A nanobody against a Streptomyces phosphopantetheine-binding protein

The starting design is a 120-residue nanobody that sits against the helices of a Streptomyces phosphopantetheine-binding protein, possibly one domain of it. All structures and binding effects here are computed, and none is measured.

Target: MTKNSDQWNSGDFSVESNLHPSGASAGAAVDLAESLWSEILGPDADTGTGFLENGGDSFRAVLLTTRLYELTGREVEYLDVLEADGAAAIARLLTTDTPGS

Starting binder: QVKLQQSGGGLVQPGGSLRLSCAASESIATAISVGWYRQAPGNQRELVATINILGVIEYADSVKGRFTISRDNAKNTVYLQMNNLEPGDTAVYYCNLGNLLPSGGLVDYWGQGTQVTVSS

A model of the two together, with the target as the first chain:
């Protein structure tokens, strides 16, 4: 997989620190999103292009939201999945301030 | 709070092997990720190996083919088997458990750290 494991760059500005960064789980959220992307859209799906561009449709978007809920308890709207421009958008949906939270 | 207790580590010659263990005080089955990170003096912390909640494993390129991560959910334990160790693997190794809260918040739990020294 990618060599960007050192780069928990999900908005954390603490680079080159020798401390245990608090951002390991942010990288894990991106990894989960990419794994689900591949599970739903197929192993050849491009994480850097949109859900629809990878052959996604409303049925697959609903499957993805269902899997997210089963795994994490997070509710994500399937329309937001349809509009995702890459797997990173799924990670943002998982970890942003939740609607109603 | 999840507490992570590490064991294993130590001094080993180049080419040798070590196995690290990390036992969690609570279930690891619902963590979005469990894994191992390391930090050598003067360097940034780096990911070594992780298993996500779907069972997908990621390794740092520098350890692929030599290290193997595994977990035993019944024992709430994650392992790192390190083979063919090189001096560049010398570091303090930390286990990590990543949780995603229902609110969308991220929480990391870290073990206490285990020194691995590869030296002739």
């Amino acid at each position: 997989m990618t060599k960007n494991s050192d780069q928990w760059n999900s908005g954390d500005f603490s680079v080159e620190s020798n401390l245990h960064p608090s951002g390991a789980s942010a990288g894990a959220a991106v990894d989960l999103a990419e794994s689900l992307w591949s599970e739903i859209l197929g192993p050849d799906a491009d994480t850097g292009t949109g859900f629809l561009e990878n052959g996604g449709d409303s049925f697959r978007a609903v499957l993805l939201t269902t899997r997210l809920y089963e795994l994490t308890g997070r509710e994500v709207e399937y329309l937001d999945v349809l509009e995702a421009d890459g797997a990173a958008a799924i990670a943002r949906l998982l970890t942003t301030d939740t609607p109603g939270s | 709070q999840v507490k992570l207790q590490q064991s294993g580590g130590g001094l080993v010659q180049p080419g040798g092997s070590l196995r690290l263990s990390c036992a969690a005080s609570e279930s690891i089955a619902t963590a979005i990720s469990v894994g191992w990170y390391r930090q050598a003096p003067g360097n940034q912390r780096e990911l070594v190996a992780t298993i996500n909640i779907l069972g997908v494993i990621e390794y740092a390129d520098s350890v692929k083919g030599r290290f193997t991560i595994s977990r035993d959910n019944a024992k709430n334990t994650v392992y790192l088997q390190m083979n063919n160790l090189e001096p560049g693997d010398t570091a303090v190794y930390y286990c990590n458990l990543g949780n995603l809260l229902p609110s969308g918040g991220l929480v990391d739990y870290w073990g206490q750290g285990t020194q691995v020294t590869v030296s002739s």

Numbering runs sequentially along each chain, without an antibody scheme. In CDR1, binder I32 rests on target A28, A29 and L32. In CDR2, binder I53 and L54 cover target L32 and L71, N52 hydrogen-bonds to target D31 and S35, and E58 lies near the like-charged target D31. CDR3 stretches from target S25 to R74 and L94, while framework residues Y37 and W110 meet target A24.

Each candidate makes one or more swaps in the template, the best binder so far, and is compared with it.

What does L100->M do in CDR3, where the leucine packs against target T72, R74 and L94? It is predicted to impair binding. Methionine keeps T72 and L94 but loses R74, and in the shifted pose binder P102 loses its backbone hydrogen bond to that arginine. Leucine's branched shape probably fits better than a flexible, unbranched chain.

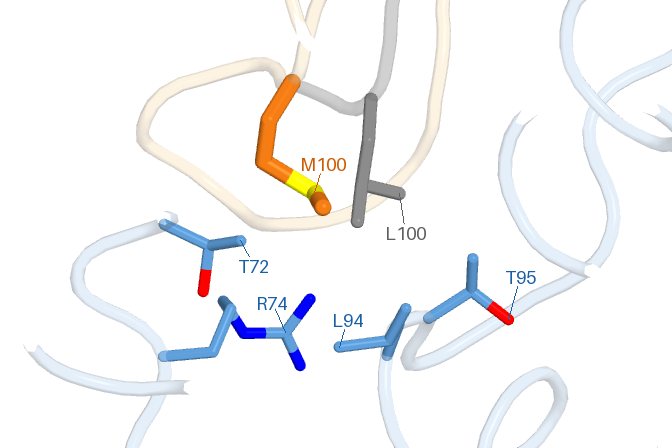
L100->M beside target T72, R74, L94 and T95, with the old side chain gray, the new one orange and target residues blue. Each close-up shows one of several predicted models, with close polar atoms joined by dashes; the text counts only contacts that most of the models share.

Binder D108, in CDR3, touches target A24 and S25 and hydrogen-bonds to both the side chain and backbone of S25. How does D108->S fare? Predicted binding is much poorer. Only a backbone hydrogen bond to S25 remains, and the binder shifts. Serine may be too short to replace a carboxylate that accepts two bonds.

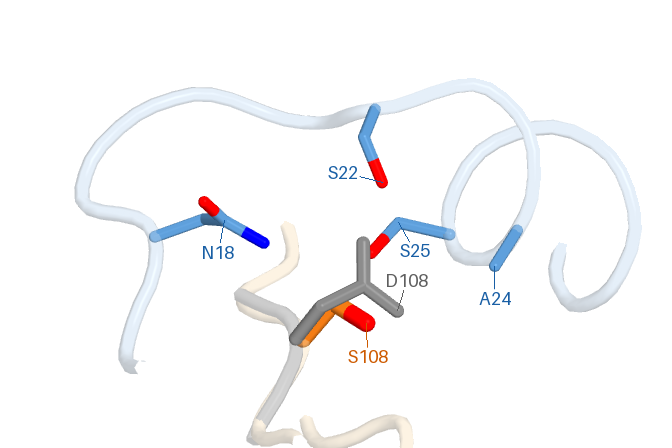
D108->S near target N18, S22, A24 and S25, with the old binder laid onto the new pose.

What follows from S33->R, at a CDR1 serine that only grazes target A28? This swap is predicted to improve binding and enters the template. The pose adjusts, with arginine packing on A28 and hydrogen-bonding to the backbone of target A24. Its length likely reaches surface that serine could not.

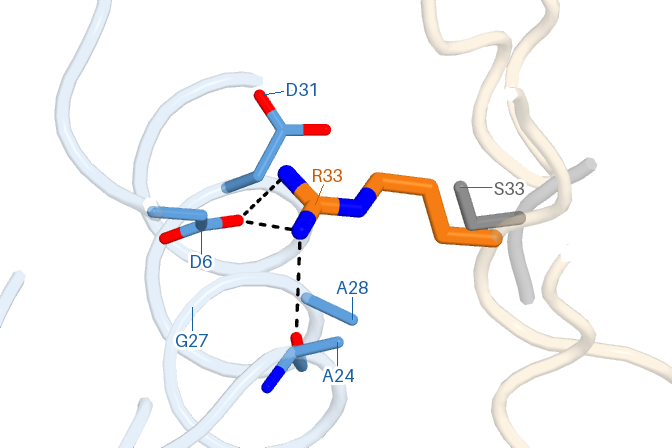
S33->R with target D6, A24, G27, A28 and D31.

Binder G104, in CDR3, brushes target R74, L94, T95 and T96. What is the effect of G104->F? It is predicted to impair binding severely, and no reliable pose emerges. The ring may lack room, or the loop may need glycine's backbone freedom.

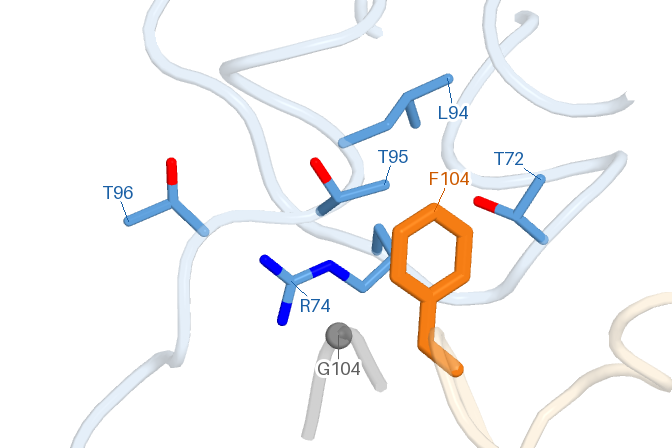
G104->F laid onto the template's pose, with target T72, R74, L94, T95 and T96.

And Y59->W, at a CDR2 tyrosine with no lasting target contact? Predicted binding falls sharply, leaving the binder's placement uncertain. The contacts do not explain this.

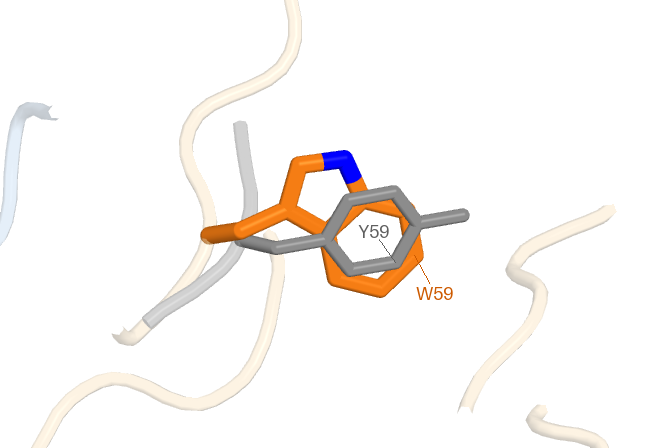
Y59->W laid onto the template's pose, with no target residue close enough to draw.

How does D108->N compare with the aspartate, which touches target A24 and bonds twice to target S25? The amide is predicted to impair binding. In a shifted pose it still touches S25, but both hydrogen bonds are gone. Since the two side chains are similar in size, the charged carboxylate's strength as an acceptor probably matters.

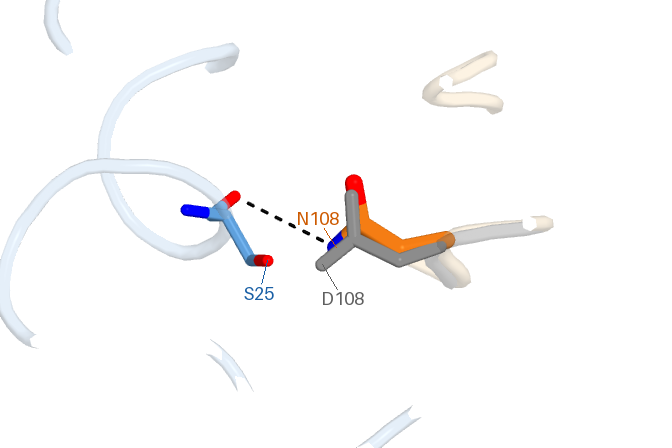
D108->N by target S25, with the old binder laid onto the new pose.

Binder L54, in CDR2, lies against target L32, S35, L36 and L71. What happens with L54->F? A large loss of binding is predicted, with no dependable pose. This mostly hydrophobic patch may be unable to accommodate a broad, rigid ring.

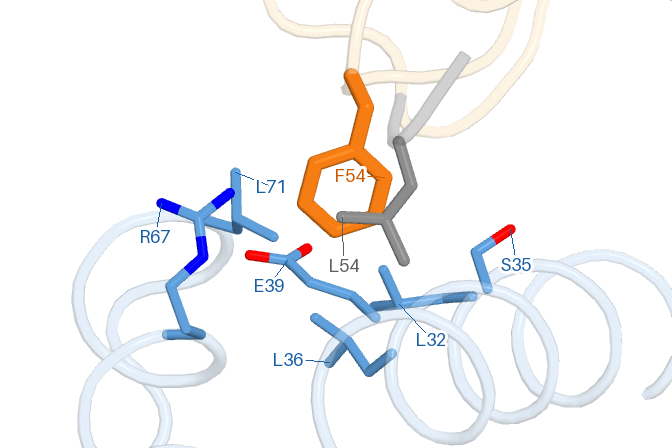
L54->F among target L32, S35, L36, E39, R67 and L71.

What about V56->E, where the CDR2 valine just skims target S35? It is predicted to impair binding greatly, and the complex cannot be placed with confidence. One possible cause is added negative charge near binder E58, facing a helix that carries target D31 and E39.

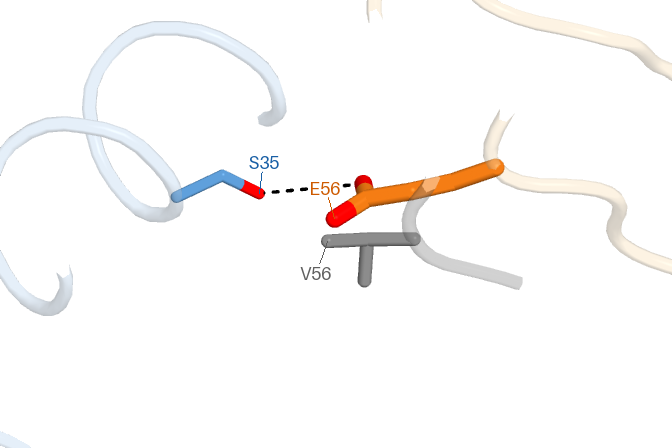
V56->E beside target S35.

In the current template, binder P102 of CDR3 makes only glancing contact with target R74. Where does P102->D lead? Predicted binding is essentially unchanged, so the template stays. The pose moves and aspartate finds no steady partner, suggesting that this side chain contributes little. A nearby arginine does not guarantee a salt bridge.

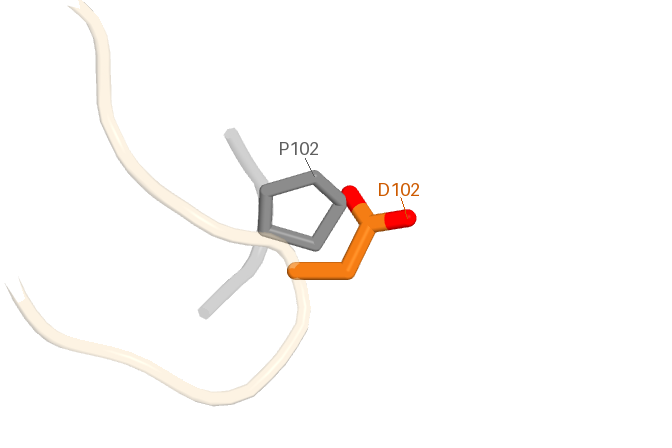
P102->D, with no target residue close enough to draw.

Binder L100 now rests on target T72 and L94. What comes of L100->Q? The swap is predicted to impair binding heavily and yields no trustworthy pose. A polar amide is probably a poor partner for leucine and the methyl group of threonine.

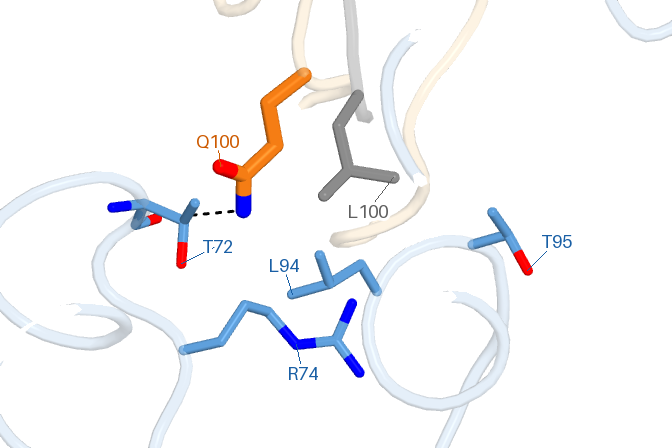
L100->Q with target T72, R74, L94 and T95.

How does L100->D fare at that same contact with target T72 and L94? Predicted binding is far weaker. The binder shifts, and aspartate holds no consistent contact with the target. Short and costly to strip of water, it seems unable to replace leucine's packing.

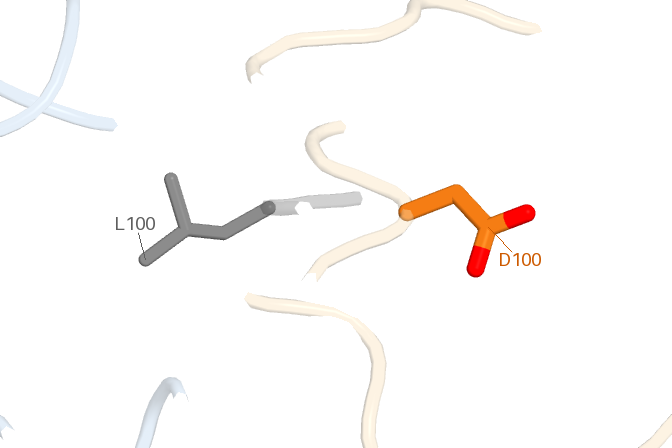
L100->D with the old binder laid onto the new pose and no target residue close enough to draw.

What does L54->M do on the patch of target L32, S35, L36 and L71? It is predicted to improve binding, and this candidate becomes the template. With the pose adjusted, methionine keeps all four contacts and adds target E39. A slender, flexible chain can plausibly follow the helix farther than leucine while fitting where phenylalanine may not.

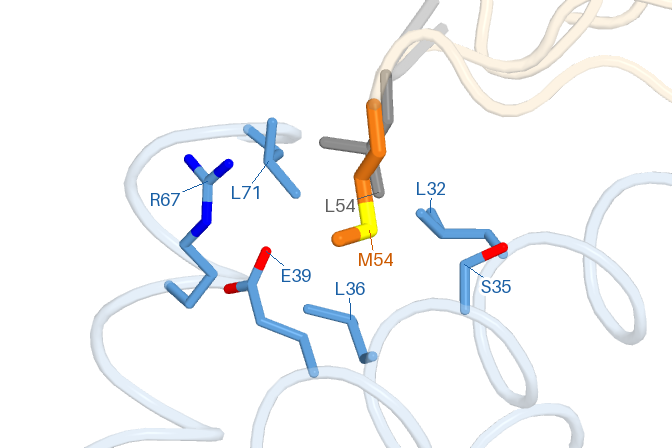
L54->M among target L32, S35, L36, E39, R67 and L71.

Binder D108 still touches target A24 and makes two hydrogen bonds to target S25. What is the result of D108->G? Removing the side chain is predicted to impair binding. The pose shifts, leaving one backbone hydrogen bond to S25. All three replacements point to a role for the carboxylate, though the contacts do not explain why serine cost the most.

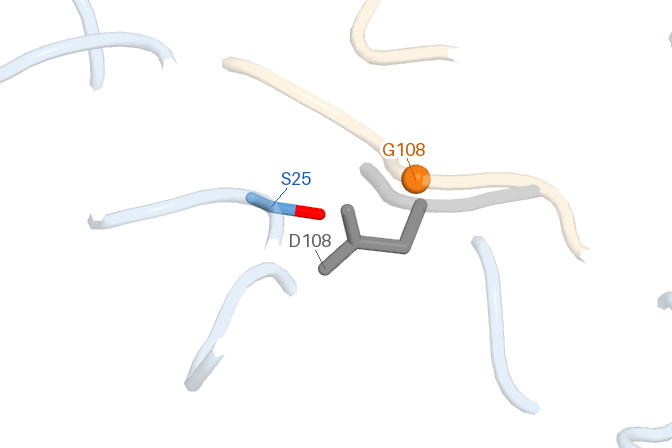
D108->G by target S25, with the old binder laid onto the new pose.

In this template, binder L100 lies against target T72 and R74. What happens with L100->E? Predicted binding drops steeply, and no convincing pose is found. Any attraction to R74 apparently fails to repay the lost hydrophobic packing, consistent with glutamine and aspartate costing more than methionine.

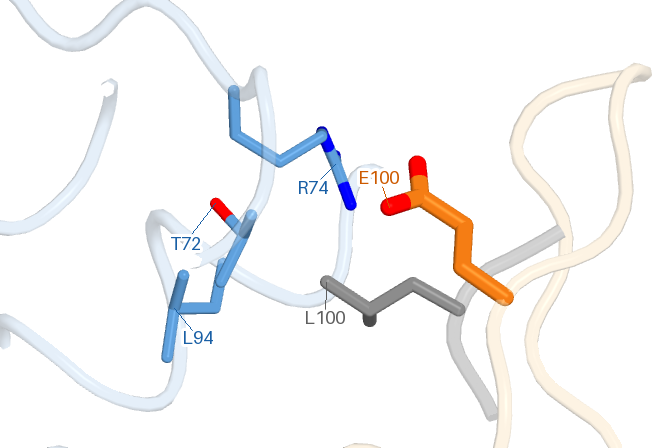
L100->E laid onto the template's pose, with target T72, R74 and L94.

At the base of CDR3, binder N96 hardly touches target A24, and binder G98 has no regular contact. What does N96->Y + G98->A bring? The pair is predicted to improve binding, and both swaps join the template. Tyrosine packs on target A24 and hydrogen-bonds to the backbone of A24 and S25, while alanine grazes target A28.

As the pose shifts, binder R33 trades its bond to target A24 for a salt bridge with target D31. Binder L100 regains target L94, and binder G105 forms a backbone hydrogen bond to target R74. Binder I53 loses target L32, and binder D108 loses target A24. Tyrosine's ring and hydroxyl seem well suited to a small alanine beside exposed backbone, but neither swap is tested alone, so the gain belongs to the pair.

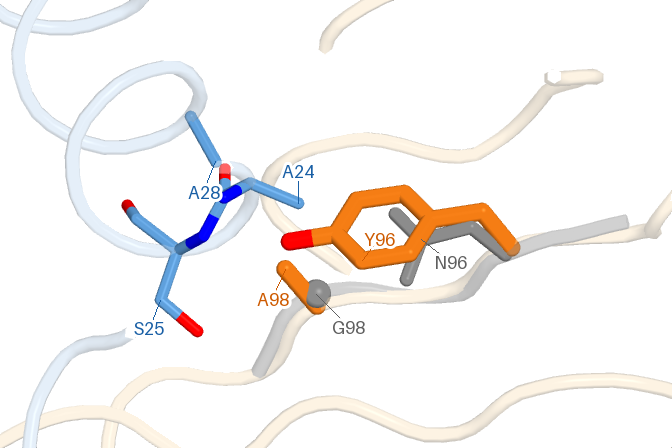
N96->Y + G98->A with target A24, S25 and A28, the old binder laid onto the new pose.

Binder R33 now touches target A28 and pairs with target D31, while binder L100 packs on target T72, R74 and L94. How does R33->N + L100->Q fare? Together they are predicted to impair binding severely, with no reliable pose. Asparagine cannot form the salt bridge, but L100->Q was already very damaging alone, so the cost of R33->N is unknown.

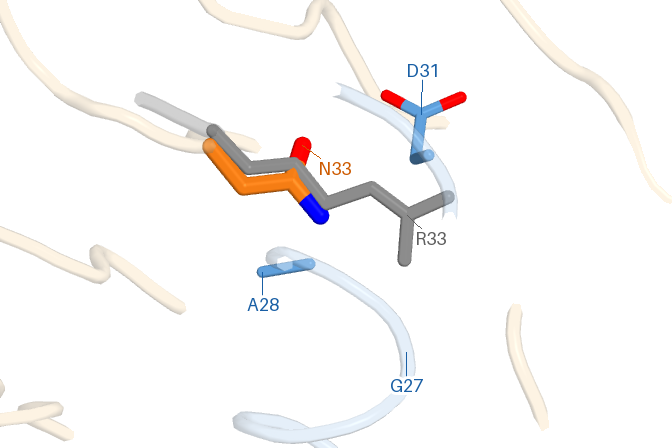
R33->N laid onto the template's pose, with target G27, A28 and D31.

Binder M54 covers target L32, S35, L36, E39 and L71, and binder G105 makes backbone hydrogen bonds with target R74 and L94. What is the effect of M54->L + G105->E? Predicted binding stays about level, and the template is retained. Leucine loses target E39, and glutamate gives up glycine's bonds and merely brushes target T96. In the shifted pose, binder S103 replaces binder L101 in a backbone bond to target R74, and binder G104 bonds to the backbone of target T96. These new bonds may offset the losses, though the two swaps cannot be separated.

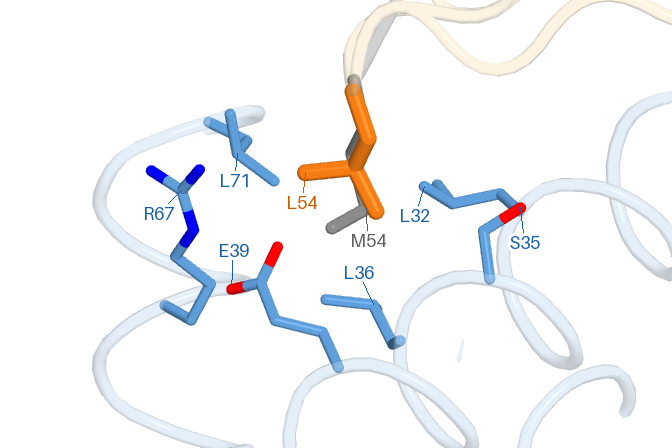
M54->L among target L32, S35, L36, E39, R67 and L71.

The best design overall carries S33->R + L54->M + N96->Y + G98->A. It is predicted to bind far better than the starting design, and its interface is modelled with confidence.

Final binder: QVKLQQSGGGLVQPGGSLRLSCAASESIATAIRVGWYRQAPGNQRELVATINIMGVIEYADSVKGRFTISRDNAKNTVYLQMNNLEPGDTAVYYCYLANLLPSGGLVDYWGQGTQVTVSS

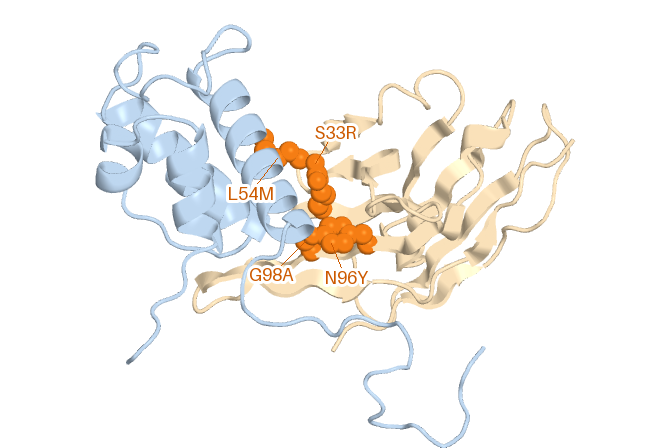
The final complex, with the target pale blue, the binder pale orange and side chains that differ from the start as orange spheres.

For this target, the predictions favor two hydrophobic anchors: methionine at binder 54, against target L32, L36 and L71, and leucine at binder 100, against target T72, R74 and L94. Around target A24 to D31, they favor aspartate at binder 108 to bond with target S25, arginine at binder 33 to reach target A28 and D31, and tyrosine at binder 96 together with alanine at 98. Binder I32, Y37, N52, I53, L106 and W110 also line the interface but were never varied, and the CDR3 backbone bonds to target R74 and L94.

The predictions argue against polar or acidic side chains at binder 100, replacing the carboxylate at 108, phenylalanine at 54 or 104, glutamate at 56 and tryptophan at 59.